# Designing an antibody against an NlpC family hydrolase

A lysine on a helix, nestled against a light-chain loop of the starting antibody Fv, stands out at this site. The target is a cell wall-associated NlpC family hydrolase from Streptosporangiaceae, possibly just one domain of it. All structures and binding effects here are predictions; none is measured.

Target sequence: MARQKVKARKAVSVAKNQVGDPYRYGATGPGSFDCSGLVQYAWKKAGVKLPRVAASQFARIRNKVSWRNLQPGDLMFFRGLGHVGMYVGKGKMVHSPRTGERVRIDKLGGWRRASFVGAVRPGM

Starting heavy and light chains: VH: QVQLKQSDAELVKPGASVKISCKASGYTFTDYFLHWVKQKPEQGLDWIGYIDPSDGDTKYNEKFKDKVTLTADKSSSTASMHLNSLTSEDSAVYFCKRGTSRSNYWGQGTTLTVSS VL: DILMTQSHKFMSTSVGDRVSITCKASQDVINELAWYQQKPGRSPKVLIYSASYRHTGVPDRFTGSGSGTDFTLTISNVQSEDLTDYFCQQYLDEPRTFGVGTKLELK

In silico complex, binder last:
């Protein structure tokens, strides 16, 4: 198994472990997360340090990925880089959405496609 | 109150199949994964896998992949574990557990005894 | 699979003592490690998560320490209700795996 794929599998597993934890602005875990804090926490546990905020995550992770080429562990950015989640396969994303909500897995439907800015592949 | 109520103890013969259920209440059933765990006294705890009740997606520990099928019924807020081709090695207490590693919401356990 | 080893299946102690239960992982699990307590006939209960964080309502006498591959649950001022089973569990990798447990007994 390629080294990046091993790390991505760990990051996906860690992110899924947080399903049900509350969103909290500025939180990086454990126990609560904002959107970029969740993906940062998960990849940190896989041995890859990410920037703290979504815009920096998109800017500094050089491996850009198209929607068509998404693989589990890829970071997906929405709404002008205001939101980030992690692709988990099968057209689904894990993310910490917003205040009052909890970490969850959502299907990637039409409005997600429409608000999609781009994706990056950590751990290369 | 969050509660996971499991079905009653089962005594079954080798070769049979059994279904163990886990009825959830006190929270939104589809918000959390449900995990299943097997416990034999001398072997400790084995993680079987989980189900996402929102869409029925599952993940299995490879050692149980051919033994276990997990399902969830949103209308009754009930997750179920089906075990096939039972042998004495399947005799154990089986628990369901709600999601996160920080959660203390477990079912009470279901004892399965496989005996001739 | 990551093997979790608890080297002592049984440990003897007295009420009021300090006891340490160890757990070793076959691979680095960072701090994705939980400690569980289980009383006879009951389901497991999380005491410690993330190697060192006490779950809500867990008494201060329970302390988790360690990272990487070597972890310790320490019980200070052991109470009679603490004389039961303790398991470690890693949740970094799938499958999630548990130690076989340590039973704390009265000396």
């Amino acid at each position: 198994m390629a080294r990046q794929k091993v790390k991505a599998r760990k990051a996906v597993s860690v992110a899924k472990n947080q399903v049900g934890d509350p969103y909290r602005y500025g939180a990086t875990g454990p126990g609560s997360f904002d959107c970029s804090g969740l993906v940062q926490y998960a990849w940190k546990k896989a041995g890859v340090k990410l920037p703290r905020v979504a815009a920096s995550q998109f800017a500094r992770i050089r491996n850009k990925v198209s929607w068509r080429n998404l693989q589990p562990g890829d970071l997906m950015f929405f709404r002008g880089l205001g939101h980030v989640g992690m692709y988990v396969g099968k057209g689904k994303m894990v993310h910490s959405p917003r205040t009052g909500e909890r970490v969850r897995i959502d299907k990637l439907g039409g409005w997600r496609r429409a608000s999609f800015v781009g994706a990056v592949r950590p751990g290369m | 109150q969050v509660q996971l109520k499991q079905s009653d103890a089962e005594l079954v013969k080798p070769g049979a199949s059994v279904k163990i259920s886990c009825k959830a209440s006190g929270y939104t059933f589809t918000d959390y994964f449900l995990h299943w765990v097997k416990q034999k006294p001398e072997q400790g705890l084995d993680w079987i896998g989980y189900i996402d009740p929102s869409d029925g997606d599952t993940k299995y520990n490879e050692k149980f992949k051919d033994k276990v099928t997990l399902t969830a019924d949103k209308s009754s807020s009930t997750a179920s574990m089906h075990l096939n081709s039972l042998t004495s090695e399947d005799s154990a207490v089986y628990f369901c557990k709600r999601g996160t590693s920080r959660s203390n919401y477990w079912g009470q356990g279901t004892t399965l005894t496989v005996s001739s | 699979d990551i093997l979790m080893t608890q080297s002592h299946k049984f440990m003897s102690t007295s009420v009021g003592d300090r006891v340490s239960i160890t757990c070793k992982a076959s691979q680095d699990v960072i701090n994705e490690l939980a400690w569980y307590q289980q009383k006879p006939g009951r389901s497991p209960k999380v005491l410690i998560y993330s190697a060192s964080y006490r779950h809500t309502g867990v008494p201060d006498r329970f302390t988790g320490s360690g990272s990487g591959t070597d972890f310790t649950l320490t019980i200070s001022n052991v109470q009679s209700e603490d004389l039961t089973d303790y398991f470690c569990q890693q949740y970094l990798d799938e499958p999630r795996t548990f130690g076989v447990g340590t039973k704390l007994e009265l000396k």

Numbering is sequential along each chain. Antibody residues are marked heavy or light, and unmarked residues belong to the target. Each variant is built on and compared with the baseline, the best design so far.

## 1. Heavy Asp55Ser/light Glu94Asn

Heavy Asp55 in CDR-H2 forms a salt bridge with Lys92, while light Glu94 in CDR-L3 grazes Arg9 and Ser13. Does this variant retain, exceed or fall short of the baseline's predicted binding?

Result: It falls far short. No reliable pose emerges. Removing negative charge beside basic residues may be responsible, though neither mutation is tested alone.

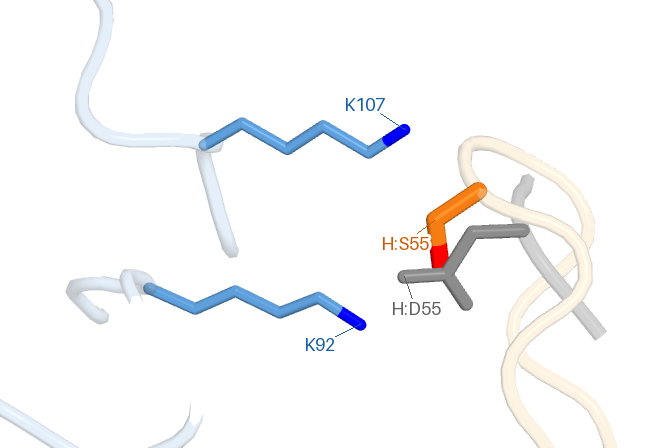
Heavy Asp55Ser near Lys92 and Lys107, with the old side chain gray, the new one orange and target residues blue. Each close-up shows one of several predicted models, with close polar atoms joined by dashes; the text goes by what most predictions agree on, which may be fewer bonds.

## 2. Heavy Tyr50Trp/light Ser50Ala

Heavy Tyr50 in CDR-H2 hydrogen-bonds to Lys16, and light Ser50 in CDR-L2 brushes Pro30 and Tyr41. Is this pair predicted to harm or help?

Result: Very harmful, apparently. The antibody's placement becomes uncertain. Both hydroxyls disappear and tryptophan adds bulk, any of which could matter.

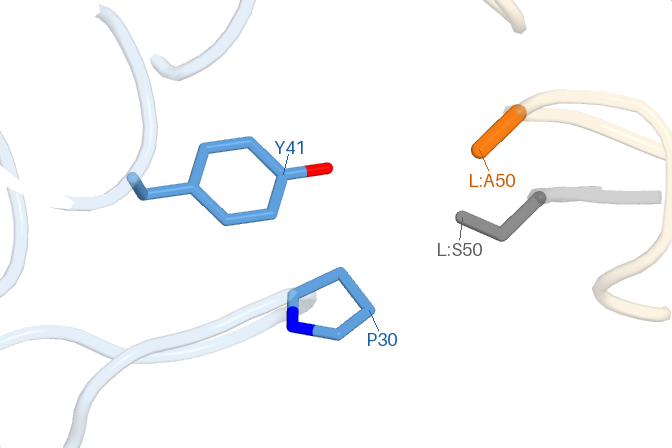
Light Ser50Ala beside Pro30 and Tyr41.

## 3. Light Asp93Ser

Light Asp93 in CDR-L3 lies at the fringe of Arg9, Lys10 and Ser13. Does serine reduce predicted binding?

Result: No, it holds, and the baseline stays. Serine just reaches Lys10. Such marginal contacts probably leave little to lose.

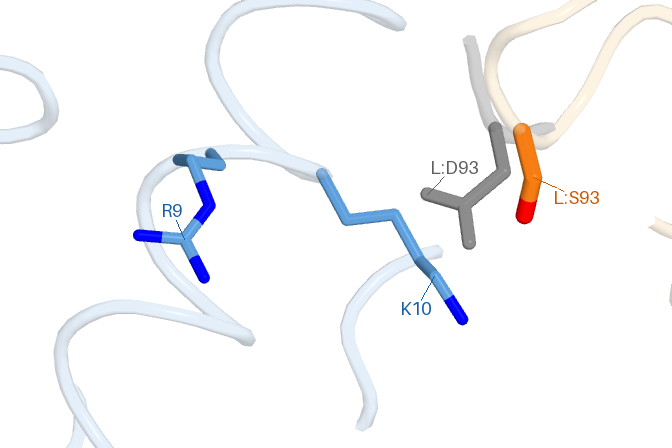
Light Asp93Ser near Arg9 and Lys10.

## 4. Heavy Phe33His/heavy Asp52Phe/light Tyr53Arg

Heavy Phe33 in CDR-H1 rests against Lys16 and Ile105. Heavy Asp52 in CDR-H2 and light Tyr53 in CDR-L2 make no lasting contact. Is the combination expected to stick better?

Result: Yes, predicted binding improves, making this the baseline. Heavy His33 meets Lys16 and Val19, heavy Phe52 covers Val19 and Ile105, and light Arg53 lies against Pro30. Covering nonpolar surface from previously idle positions plausibly helps, but individual credit cannot be assigned.

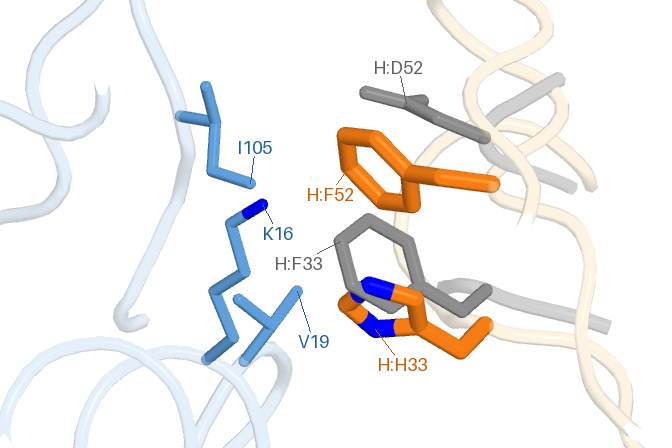
Heavy Phe33His/Asp52Phe with Lys16, Val19 and Ile105.

## 5. Heavy Tyr32Leu

Heavy Tyr32 in CDR-H1 lies against Gly20 in a target loop. Should leucine here be a priority?

Result: No, predicted binding falls sharply. Leucine contacts Val19 and the pose shifts. Heavy Ser101 and light Glu32 reach Asn17, but heavy His33 and Phe52 leave Val19, and light Asn31 loses its hydrogen bond to Lys45. A flat ring may suit glycine's exposed backbone better than a branched chain does.

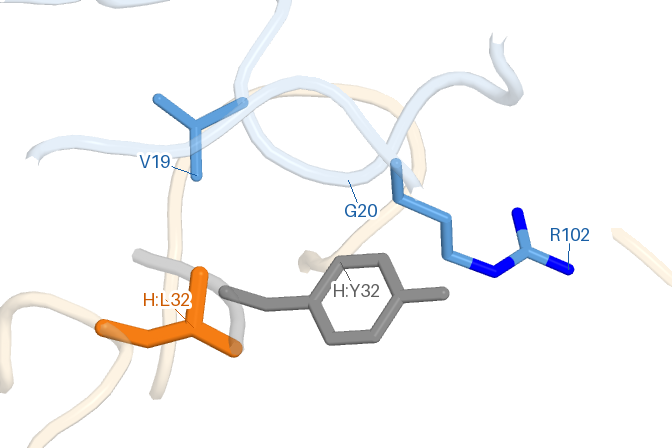
Heavy Tyr32Leu with the target's Val19, Gly20 and Arg102.

## 6. Heavy Arg102Tyr

Heavy Arg102 in CDR-H3 forms a salt bridge with Asp21 and lies against Gly31, hydrogen-bonding to its backbone. Is tyrosine's effect on predicted affinity positive, negative or null?

Result: Strongly negative. Tyrosine only skims Gly31, and new packing of heavy Thr100 against Gln18 does not compensate. This acidic spot probably needs arginine's charge and reach.

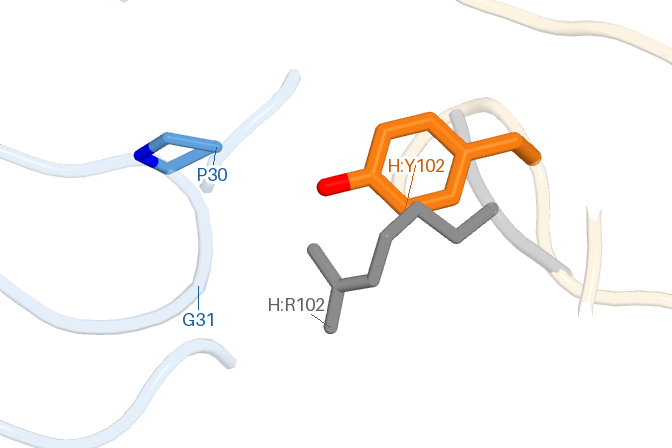
Heavy Arg102Tyr near Pro30 and Gly31, with the old binder laid onto the new pose.

## 7. Light Asn31Trp/light Asp93Gln

Light Asn31 in CDR-L1 hydrogen-bonds to Lys45, and light Asp93 grazes Lys10. How does this variant compare with the baseline in predicted binding?

Result: It falls far short. No dependable pose is found. Since position 93 tolerated serine earlier, suspicion leans toward tryptophan displacing a hydrogen-bond acceptor, although glutamine is not cleared.

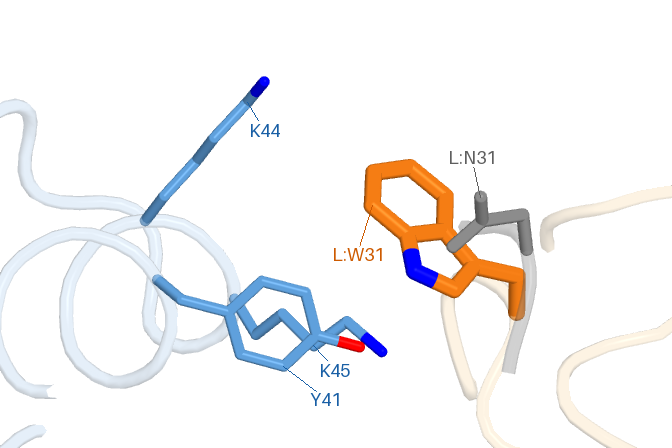
Light Asn31Trp near Tyr41, Lys44 and Lys45.

## 8. Light Leu92Trp

Light Leu92 in CDR-L3 packs against Lys45. Is tryptophan predicted to be harmful or helpful?

Result: Very harmful, apparently. The complex has no convincing arrangement. The large ring may not fit where leucine does.

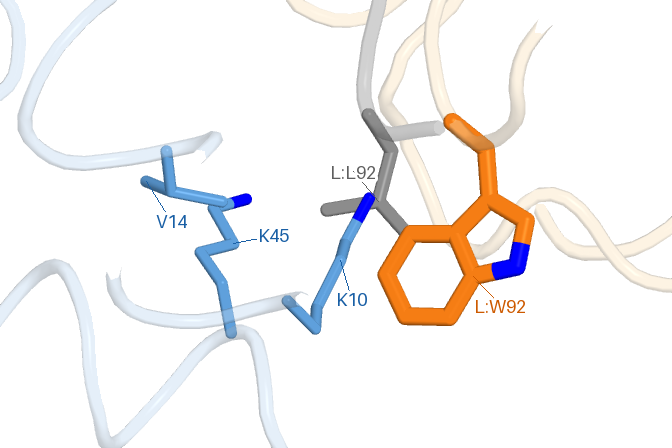
Light Leu92Trp among Lys10, Val14 and Lys45.

## 9. Heavy Phe52Leu/light Leu92Gln

Heavy Phe52 covers Val19 and Ile105, while light Leu92 rests on Lys45. Do these mutations reduce predicted binding?

Result: Yes, greatly. The pose is too uncertain to read. One mutation shrinks a nonpolar contact and the other makes one polar, so either could be responsible.

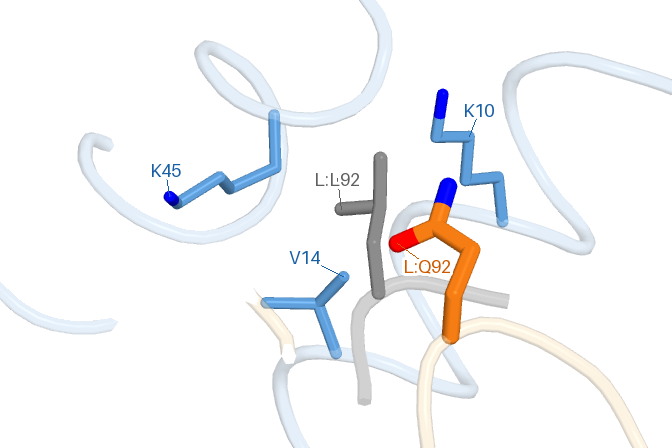
Light Leu92Gln among Lys10, Val14 and Lys45.

## 10. Heavy Thr100Asn

Heavy Thr100 in CDR-H3 makes only glancing contact with Asn17 and Val19. Would asparagine be expected to tighten binding?

Result: Yes, predicted binding improves, and the mutation joins the baseline. Asparagine hydrogen-bonds to Asp21, although heavy Phe52 leaves Val19 and light Tyr91 loses its backbone hydrogen bond to Asn17. The longer amide probably reaches polar partners that threonine cannot.

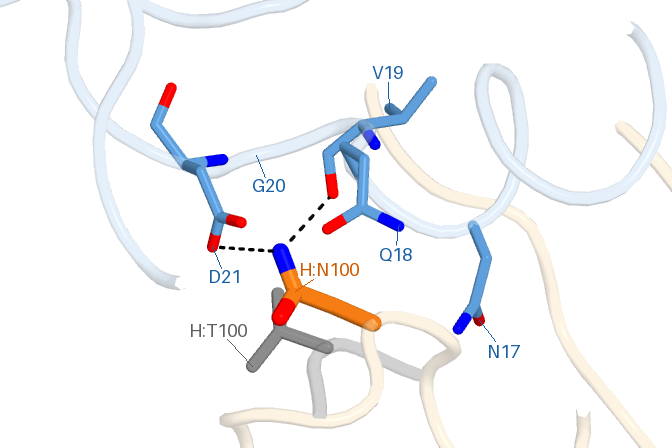
Heavy Thr100Asn beside the target stretch from Asn17 to Asp21.

## 11. Heavy His33Phe/light Arg96Tyr

Heavy His33 now rests on Val19, and light Arg96 in CDR-L3 hydrogen-bonds to Asn17. Does this pair deserve priority?

Result: Yes, predicted binding rises, and both mutations are kept. The restored phenylalanine spans Lys16, Val19 and Ile105, while tyrosine merely brushes Ser13 and Asn17. Light Ser50 settles against Pro30, and light Leu92 loses contact with Lys10. Broader packing or less positive charge near a lysine-rich helix could explain the gain.

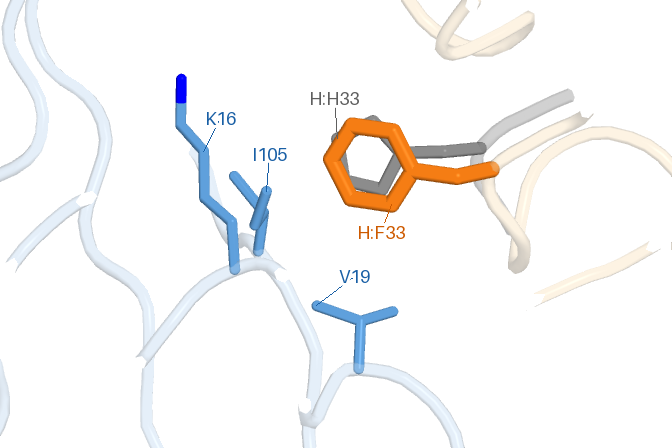
Heavy His33Phe with Lys16, Val19 and Ile105.

## 12. Light Glu32Thr

Light Glu32 in CDR-L1 hydrogen-bonds to Tyr41 and packs against Lys45, with which it forms a salt bridge. In what direction does threonine move predicted affinity?

Result: Downward. Threonine keeps the packing but loses both polar interactions, probably because it is short and uncharged.

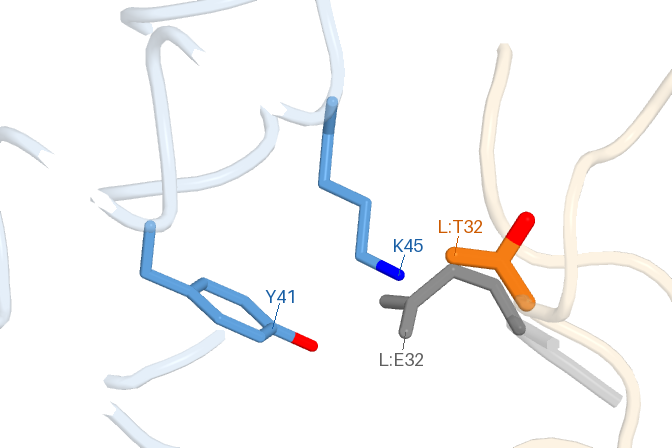
Light Glu32Thr with Tyr41 and Lys45.

## 13. Light Leu92Val

Light Leu92 still lies against Lys45. Does valine retain, exceed or fall short of the baseline's predicted binding?

Result: It falls short. A backbone hydrogen bond to Lys10 replaces the packing, and light Ser50 leaves Pro30. Taken with the tryptophan result, this suggests that leucine's size and shape suit the space.

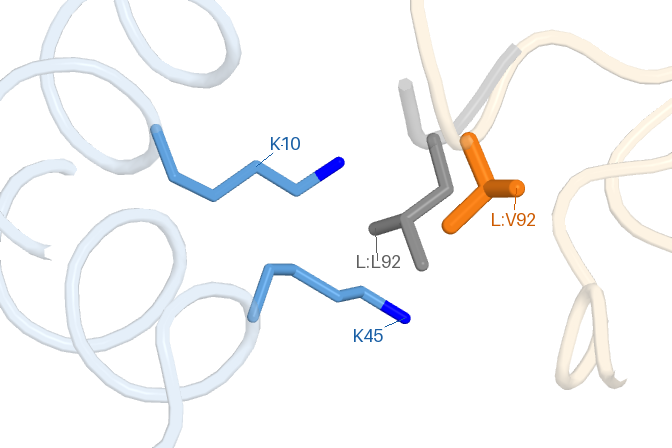
Light Leu92Val with Lys10 and Lys45.

## 14. Heavy Asp31Leu/light Asp93Lys/light Tyr96Gln

Heavy Asp31 in CDR-H1 grazes Val19, light Asp93 now forms a salt bridge with Lys10, and light Tyr96 brushes Ser13 and Asn17. Is this combination predicted to harm or help?

Result: Very harmful, apparently. Leucine only skims Val19, glutamine only skims Asn17, and lysine finds no stable partner. Heavy Asp57 loses its salt bridge with Lys16, and light Leu92 leaves Lys45. Repulsion from Lys10 is a plausible but unisolated cause.

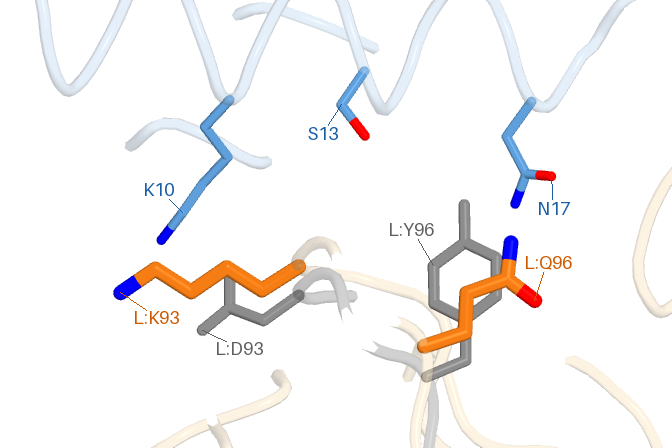
Light Tyr96Gln/Asp93Lys near Lys10, Ser13 and Asn17.

## 15. Heavy Ser101His

Heavy Ser101 in CDR-H3 sits at the edge of Asn17. Does histidine weaken predicted binding?

Result: No, it holds, and the baseline stays. Histidine makes the same faint contact, suggesting room to spare but little to gain.

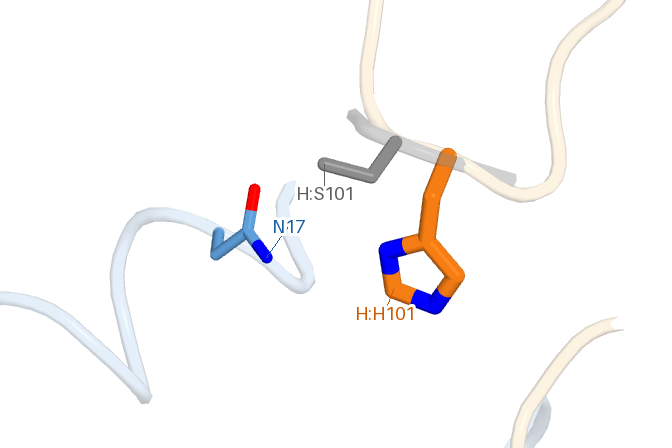
Heavy Ser101His near Asn17.

## 16. Heavy Phe33Met

Heavy Phe33 packs against Lys16, Val19 and Ile105. Is methionine expected to stick better?

Result: No, predicted binding stays roughly level, so phenylalanine remains. Methionine contacts Asn17 instead, and light Ser50 leaves Pro30. Heavy Tyr32 packs against and hydrogen-bonds to the target's Arg102, while heavy Phe52 reaches Lys16. These gains may offset the losses.

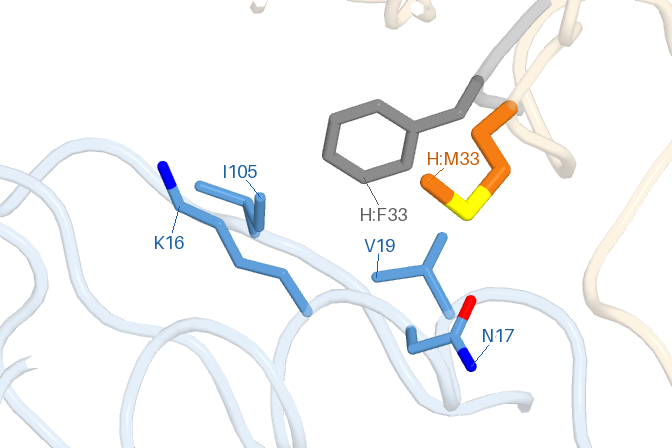
Heavy Phe33Met with Lys16, Asn17, Val19 and Ile105.

## What this target wants

Variant 11 is the best overall, with a confidently modelled interface and far better predicted binding than the start. It carries heavy Asp52Phe/Thr100Asn and light Tyr53Arg/Arg96Tyr.

Final heavy and light chains: VH: QVQLKQSDAELVKPGASVKISCKASGYTFTDYFLHWVKQKPEQGLDWIGYIFPSDGDTKYNEKFKDKVTLTADKSSSTASMHLNSLTSEDSAVYFCKRGNSRSNYWGQGTTLTVSS VL: DILMTQSHKFMSTSVGDRVSITCKASQDVINELAWYQQKPGRSPKVLIYSASRRHTGVPDRFTGSGSGTDFTLTISNVQSEDLTDYFCQQYLDEPYTFGVGTKLELK

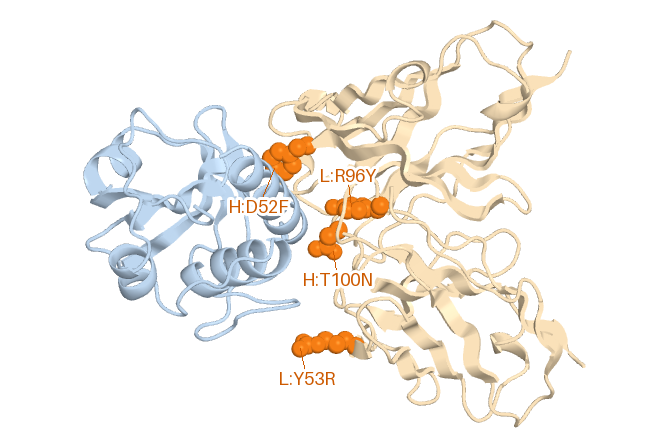
The final complex, with the target pale blue, the binder pale orange and side chains that differ from the start as orange spheres.

The predictions favor acids facing the target's lysines: light Glu32 at Lys45 and, less directly tested, heavy Asp55 at Lys92, heavy Asp57 at Lys16 and light Asp93 at Lys10. Light Asn31 and Leu92 complete the setting around Lys45. The acidic Asp21 calls for heavy Arg102, with an amide nearby at heavy position 100, which in the final model bonds to the backbone of Asn17.

They also favor heavy Tyr32 against Gly20 and nonpolar side chains at heavy positions 33 and 52 over the Lys16, Val19 and Ile105 patch, with methionine an acceptable alternative at 33. Light Ser50 and Arg53 cover Pro30, though their separate contributions are unknown.

The changes to avoid, on these predictions, are breaking the salt bridges to Asp21 or Lys45, trading heavy Tyr32's ring for leucine, and enlarging or shortening light Leu92. Tryptophan beside the interface lysines and positive charge facing Lys10 also warrant caution.